# Shaping a minibinder for a bacterial cold-shock domain

The target is a bacterial protein containing a cold-shock domain (CSD), a small fold known for binding single-stranded nucleic acids.

Target sequence, possibly one domain of a longer protein: MPTGTVKFFNTEKGYGFIANEDGSGDNFVHITALERAGMTTLNKDQRVSYDLETDQRGKTAAVNVQPA

Starting minibinder, 87 residues: NQQQEEEDQEEARILIAFVARQIAALEGAHSDDARNQRLKRRLIAKKGAVRRYQRLPRLDVPAIAGDLDEMFDLYLGIWETLKRLSQ

In silico complex, binder last:
């Protein structure tokens, strides 16, 4: 299960980016990905676990974000 | 203050790099969805501004904030459309 560190999260616009722990890149995260964990925001440098969801066209986003 | 300015720089750089990757991916793909094509063309039209921002050694973040907001709003619209179609 991928883990990473929050680069930033813009609560007002409902998005942010998570850096993969393995250095493979940054992942877009939408605020709806936080809902199942009961979170309303993320903090810079917060460590989280998540799934990577790739759509039919290869676009990846972090989903089902949980505290790590 | 200088710490706030550096954080603003970092966030802007992350977003700009992400948008650059999305524009490149969209230029290599075709979409049959008219709503998605319209958003795609508008985001691709930002390519010139993105390339210019990537060349600058330091961004005037307050001056470009509106442009960054528009770029992300376009991407978010595309992302929401794609997520809906994949369900």
């Amino acid at each position: 299960m991928p883990t990473g560190t929050v680069k930033f999260f813009n609560t007002e616009k409902g998005y942010g980016f998570i850096a993969n722990e393995d250095g493979s890149g940054d992942n877009f995260v939408h605020i709806t990905a936080l809902e199942r964990a009961g979170m309303t925001t993320l903090n810079k440098d917060q460590r989280v676990s998540y799934d990577l969801e790739t759509d039919q066209r290869g676009k990846t986003a972090a989903v089902n974000v949980q505290p790590a | 203050n200088q710490q706030q300015e550096e954080e603003d720089q970092e966030e802007a750089r992350i977003l700009i790099a992400f948008v650059a990757r999305q524009i490149a991916a969209l230029e290599g793909a075709h979409s049959d969805d008219a709503r998605n094509q319209r958003l795609k063309r508008r985001l691709i039209a930002k390519k010139g501004a993105v390339r210019r921002y990537q060349r600058l050694p330091r961004l005037d973040v307050p001056a470009i904030a509106g442009d960054l907001d528009e770029m992300f709003d376009l991407y978010l619209g595309i992302w929401e459309t794609l997520k809906r179609l994949s369900q």

The site centres on the target's Phe8, Tyr15, Phe17, Phe28 and His30, aromatic residues on β-strands, with Lys13, Arg57 and Lys59 around them. The binder meets this surface with helices 1 and 3.

All structures and binding changes here are computational predictions, unconfirmed by measurement. Each design is compared with the reference, meaning the best design so far.

## Helix 3 and the aromatic face

The first design makes W79Y in helix 3, where the tryptophan rests against the target's Phe28 and His30. Compared with the starting binder, it shows a predicted gain in affinity and becomes the reference. Tyrosine keeps both contacts, and the binder's Glu80 gains a hydrogen bond to target His30. The smaller ring may give its neighbour room to reach the histidine.

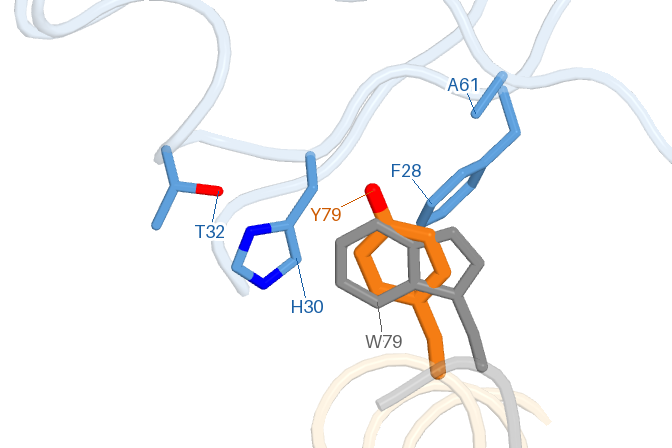
W79Y beside target Phe28 and His30, with the old side chain gray, the new one orange and target residues blue. Each close-up shows one of several predicted models, with close polar atoms joined by dashes; the text goes by what most predictions agree on, which may be fewer bonds.

F72M replaces a helix 3 ring that touches the target's Tyr15, Phe17 and Phe28. It yields a binder predicted to grip far more firmly, and it is carried forward. Methionine holds on to Tyr15 and Phe28 but not Phe17, and the binder's Gln22 loses its hydrogen bond to target Lys59. These contacts do not explain the gain, though a flexible chain may settle among the rings more easily.

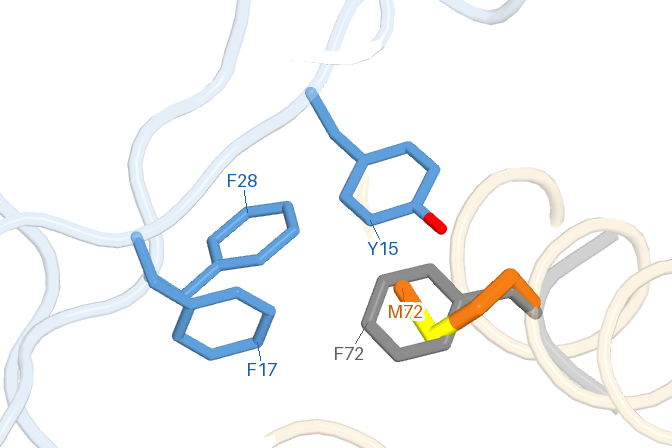
F72M with target Tyr15, Phe17 and Phe28.

## Helix 1 and the edges of the site

A25I changes a helix 1 alanine that only grazes the target's Arg57 and Lys59. Once it is made, the modelled interaction is about as strong as before, so the reference stays. Isoleucine now lies against both residues, but covering such flexible, charged side chains may be worth little.

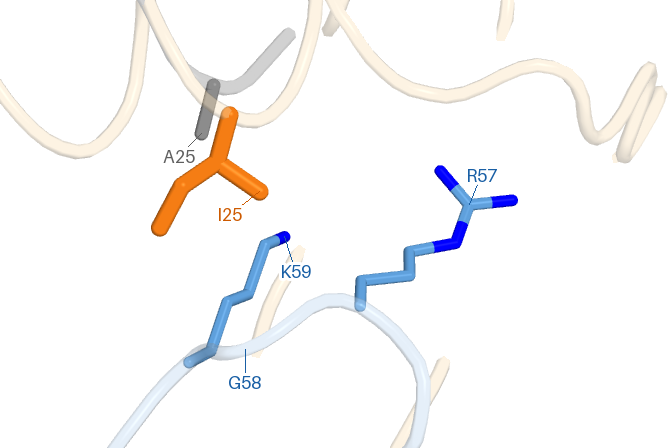
A25I near target Arg57, Gly58 and Lys59.

L15I/A25I/K83L combines that mutation with changes at the binder's Leu15 in helix 1 and Lys83 in helix 3, which scarcely reach target Tyr15 and Glu53, respectively. This design is expected to bind more tightly, and all three mutations are kept. On the target, Phe8 now meets binder Ile15, His30 meets Leu83, and Arg57 and Lys59 meet Ile25. Since A25I alone makes little difference, the gain probably involves one or both of the others.

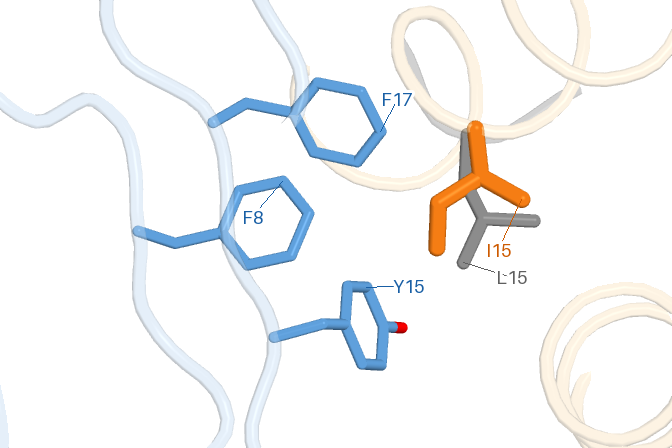
L15I with target Phe8, Tyr15 and Phe17.

S31V alters a binder loop residue with no lasting target contact. Compared with the reference, the design shows essentially no change in predicted affinity and is not kept. Valine also stays clear of the target, which probably explains the indifference.

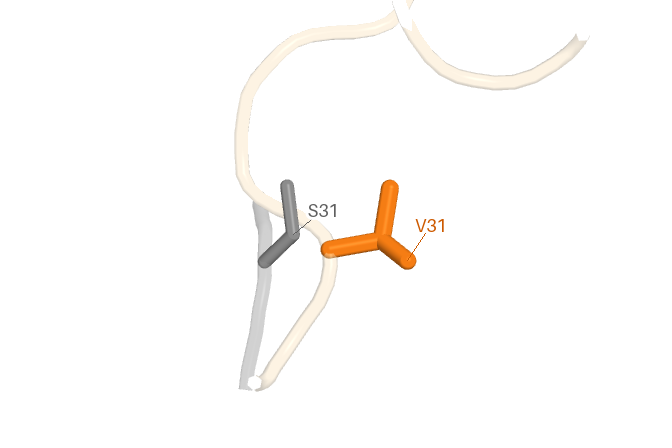
S31V, with no target residue close enough to draw.

## Around the target's Phe28

Y75I replaces a helix 3 tyrosine that leans on target Phe28. The resulting binder is predicted to grip less firmly, so tyrosine stays. Isoleucine makes no stable contact with the target, suggesting that a short, branched side chain cannot span the gap that the ring fills.

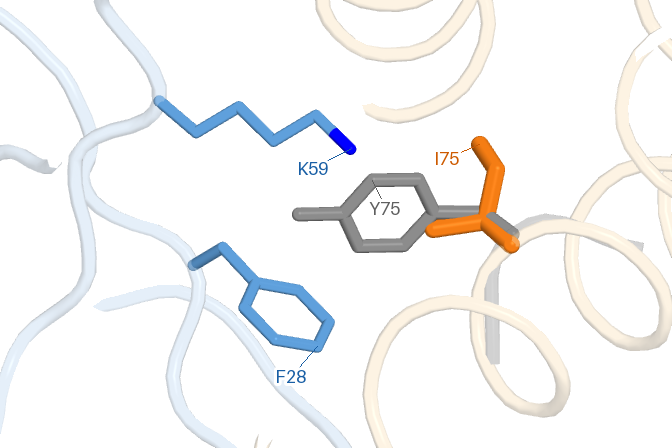
Y75I beside target Phe28 and Lys59.

E7M/M72F/Y75F changes the binder's Glu7, which touches target Lys44 from helix 1, along with Met72, on target Tyr15 and Phe28, and Tyr75, also on Phe28. Once these mutations are made, the computed interaction is weakened, and the reference stands. The binder's Met7 loses the lysine, while Phe75 retains target Phe28 and Phe72 adds target Phe17. Reversing the favourable F72M is a likely cause, although the other mutations may contribute.

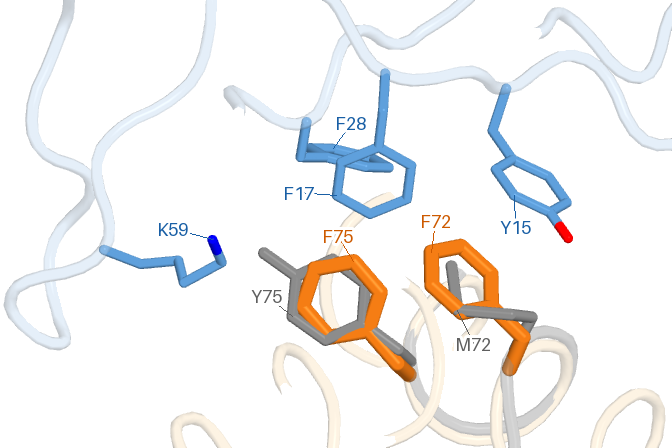
M72F/Y75F with target Tyr15, Phe17, Phe28 and Lys59.

F18V shrinks a helix 1 residue that lies across the target's Phe17 and Phe28. With it, the binder is expected to bind less tightly, so phenylalanine is retained. Valine reaches only Phe17, and the binder's Met72 also loses Phe28. The large ring appears to hold this hydrophobic cluster together, and new contacts with target Lys13 and Lys59 do not compensate.

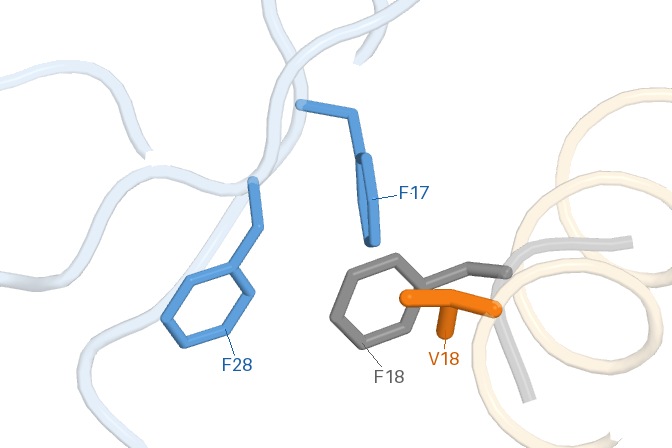
F18V against target Phe17 and Phe28.

## The target's Arg57 loop and nearby strands

Q22M/N36Y/L76V involves all three binder helices. Gln22 only brushes target Lys59, Asn36 has no persistent partner, and Leu76 sits on target Tyr15 and Phe28. The design shows a predicted gain in affinity and becomes the new reference.

The binder's Met22 contacts target Thr60, Tyr36 lies along target Arg57 and hydrogen bonds to its backbone, and Val76 keeps both aromatic partners. Binder Tyr75 also gains hydrogen bonds to the backbone of target Gly58 and Thr60, and Met72 reaches target Phe17, while binder Glu7 and Ile25 lose their contacts. Anchoring this stretch of backbone may be the benefit, but no single mutation can be credited.

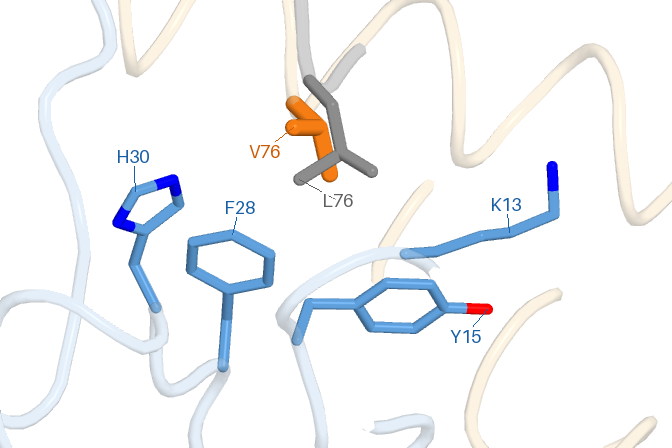
L76V among target Lys13, Tyr15, Phe28 and His30.

## The patch at target Phe8 and the end of helix 3

I14H/E80S/S86N replaces the binder's Ile14, nestled among target Lys7, Phe8, Phe17 and Asp26, and its Glu80 and Ser86, which hydrogen bond to target His30 and Lys59, respectively. It yields a binder predicted to grip far less firmly and is set aside. His14 keeps the same neighbours and adds a hydrogen bond to Asp26, but Ser80 and Asn86 disengage from the target. Both the lost helix 3 bonds and a polar ring in a largely hydrophobic spot could be costly.

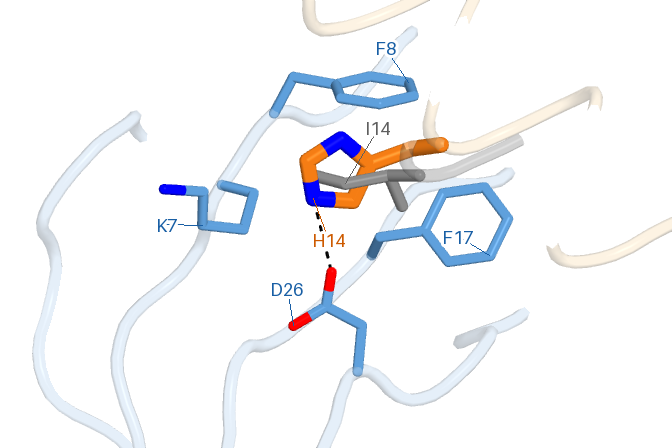
I14H with target Lys7, Phe8, Phe17 and Asp26.

E11I/I14W/L83W changes Ile14 again, together with the binder's Glu11, on target Phe8, and Leu83, which now rests on target Lys59. Once they are made, the modelled interaction is undermined, and the reference is unchanged. Ile11 keeps its contact and Trp83 adds target Thr32. Trp14 hydrogen bonds to target Asp26 but leaves Phe8 and Phe17, and binder Ile15 loses Phe8 too. Tryptophan may be too bulky for this patch, though its effect is not isolated.

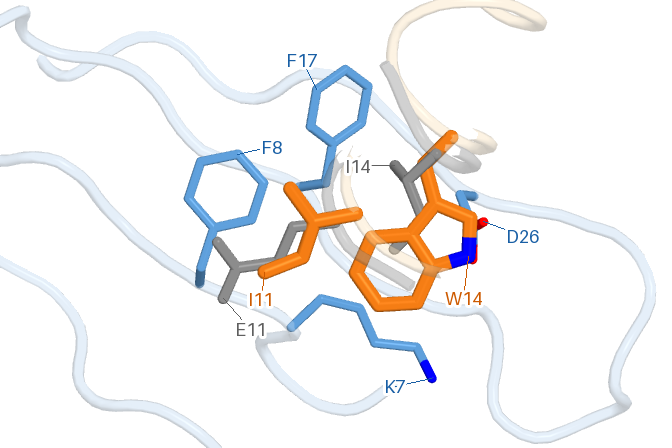
E11I/I14W beside target Lys7, Phe8, Phe17 and Asp26.

## Between the target's His30 and Arg57

M22Q/A29Q/Y79F alters the binder's Met22, on target Thr60, its loop residue Ala29, on target Arg57, and Tyr79, which now touches target Phe28, His30, Lys59 and Ala61. The design is expected to bind less tightly and is dropped. Gln22 loses Thr60, and Phe79 keeps only Phe28 and His30. Gln29 hydrogen bonds to the Arg57 backbone while binder Tyr36 lets go of that residue, so the new bond may simply displace an existing one.

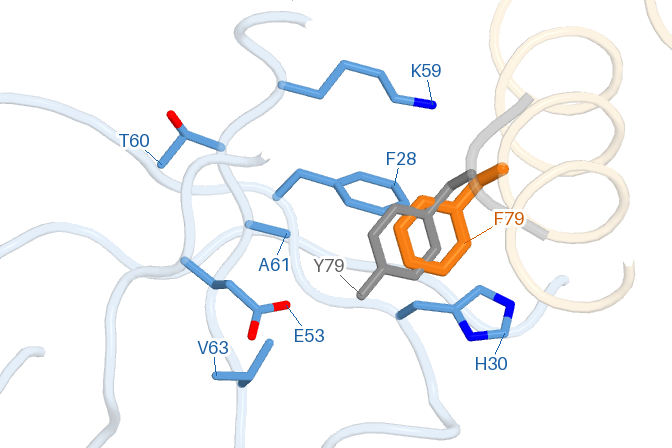
Y79F with target Phe28, His30, Lys59 and Ala61.

A29Q/V76L/Y79F repeats two of those mutations and enlarges the binder's Val76, which touches target Tyr15 and Phe28. Compared with the reference, it shows a predicted loss of affinity and is not kept. Leu76 adds target Lys13, but Phe79 again loses target Lys59 and Ala61, and binder Met22 and Tyr36 lose their partners. The repeated pattern casts suspicion on A29Q or Y79F without separating them.

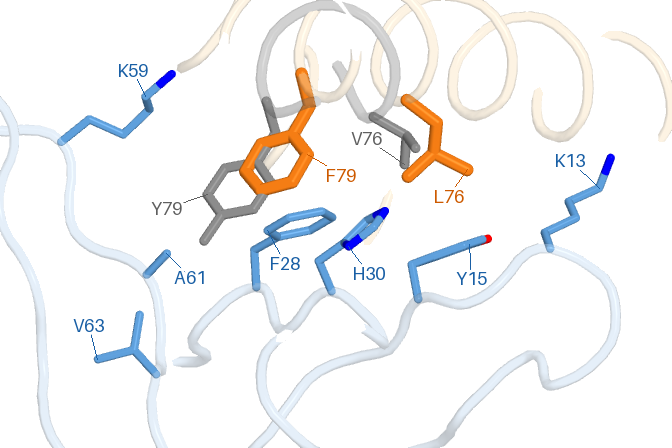
V76L/Y79F near target Lys13, Tyr15, Phe28 and His30.

D73Y/E80Y/L82H lies wholly in helix 3, where Asp73 forms a salt bridge with target Lys13, Glu80 hydrogen bonds to target His30, and Leu82 lies against target Arg57 and Lys59. This binder is predicted to grip far less firmly, so the reference holds. Tyr80 and His82 keep their partners, with His82 adding a hydrogen bond to Arg57, but Tyr73 makes no lasting contact. Binder Leu83 and Ser86 also lose Lys59. Removing two acids near a positively charged rim may hurt, even though binder Asp69 takes over the salt bridge.

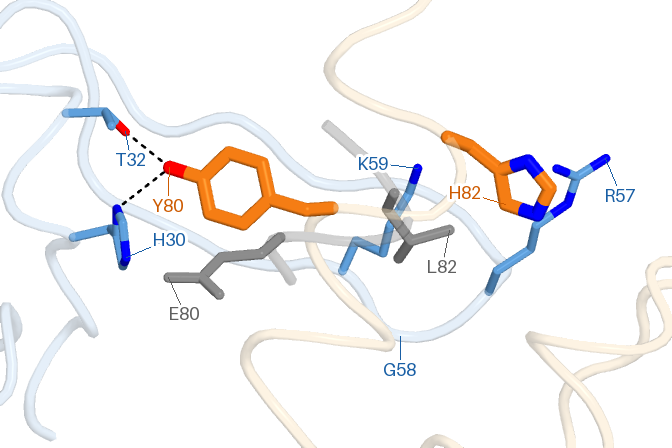
E80Y/L82H with target His30, Arg57 and Lys59.

D73Y/Y75M/Y79K replaces the same aspartate and both binder tyrosines that rest on target Phe28. Once these mutations are made, the computed interaction is greatly weakened, and none is kept. Tyr73 and Met75 lack stable contacts, and binder Ala29 and Tyr36 release target Arg57. Lys79 still touches Phe28, pairs with target Glu53 and hydrogen bonds to target Thr60. These polar links apparently cannot repay the lost ring packing and backbone bonds.

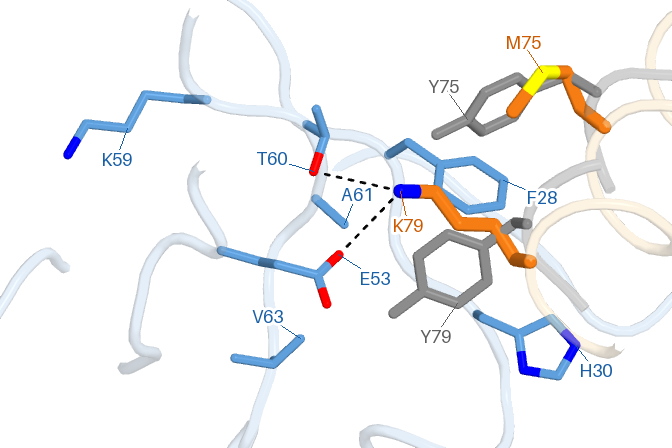
Y75M/Y79K among target Phe28, His30, Glu53 and Thr60.

Y79F/E80K/L82P changes the binder's Tyr79 and Glu80, both in contact with target His30, and Leu82, beside target Arg57 and Lys59. The design is expected to bind far less tightly and is set aside. Lys80 still touches His30 but without the hydrogen bond. Phe79 and Pro82 make backbone hydrogen bonds to Lys59 and Arg57, respectively, yet no longer pack against them. Proline may distort helix 3, and the charge reversal may add to the cost.

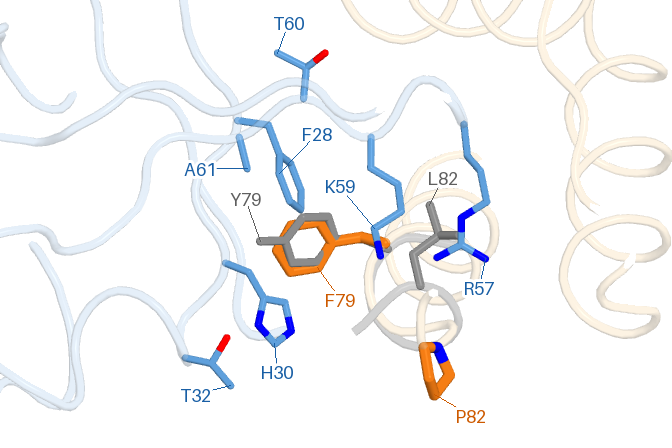
Y79F/L82P with target Phe28, His30, Arg57 and Lys59.

## The whole interface

The best design is the one reached with Q22M/N36Y/L76V. In full it carries L15I/Q22M/A25I/N36Y/F72M/L76V/W79Y/K83L, and it is predicted to bind far more tightly than the start, with a confidently modelled interface.

Final sequence: NQQQEEEDQEEARIIIAFVARMIAILEGAHSDDARYQRLKRRLIAKKGAVRRYQRLPRLDVPAIAGDLDEMMDLYVGIYETLLRLSQ

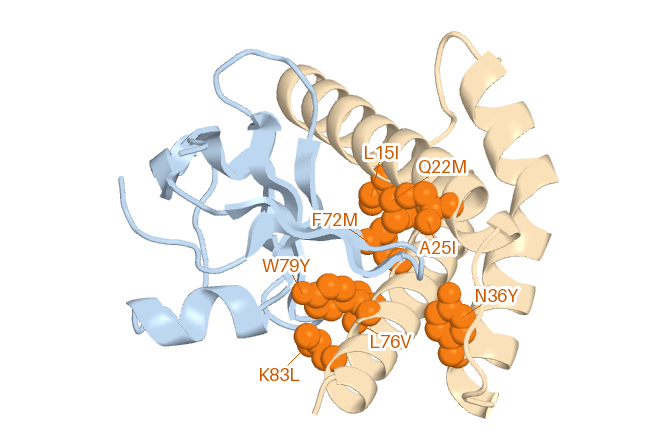
The final complex, with the target pale blue, the binder pale orange and side chains that differ from the start as orange spheres.

The predictions favour covering the target's aromatic face with hydrophobic side chains of suitable size. On the binder, that means a large ring at 18, flexible methionine at 72, and tyrosines at 75 and 79, each supported by a single-mutation comparison. Combined mutations suggest, less directly, compact branched residues at 14, 15 and 76, methionine at 22, and leucines at 82 and 83.

Around that core, the favoured binder uses Tyr36 and Tyr75 to hydrogen bond to the target's backbone, and Asp73, Glu80 and Ser86 to meet target Lys13, His30 and Lys59, respectively. The predictions argue against removing the rings at binder positions 18 and 75, or using phenylalanine at 72 or tryptophan at 79. More tentatively, they disfavour bulky or polar rings at 14, losing the acids at 73 and 80, and placing proline in helix 3.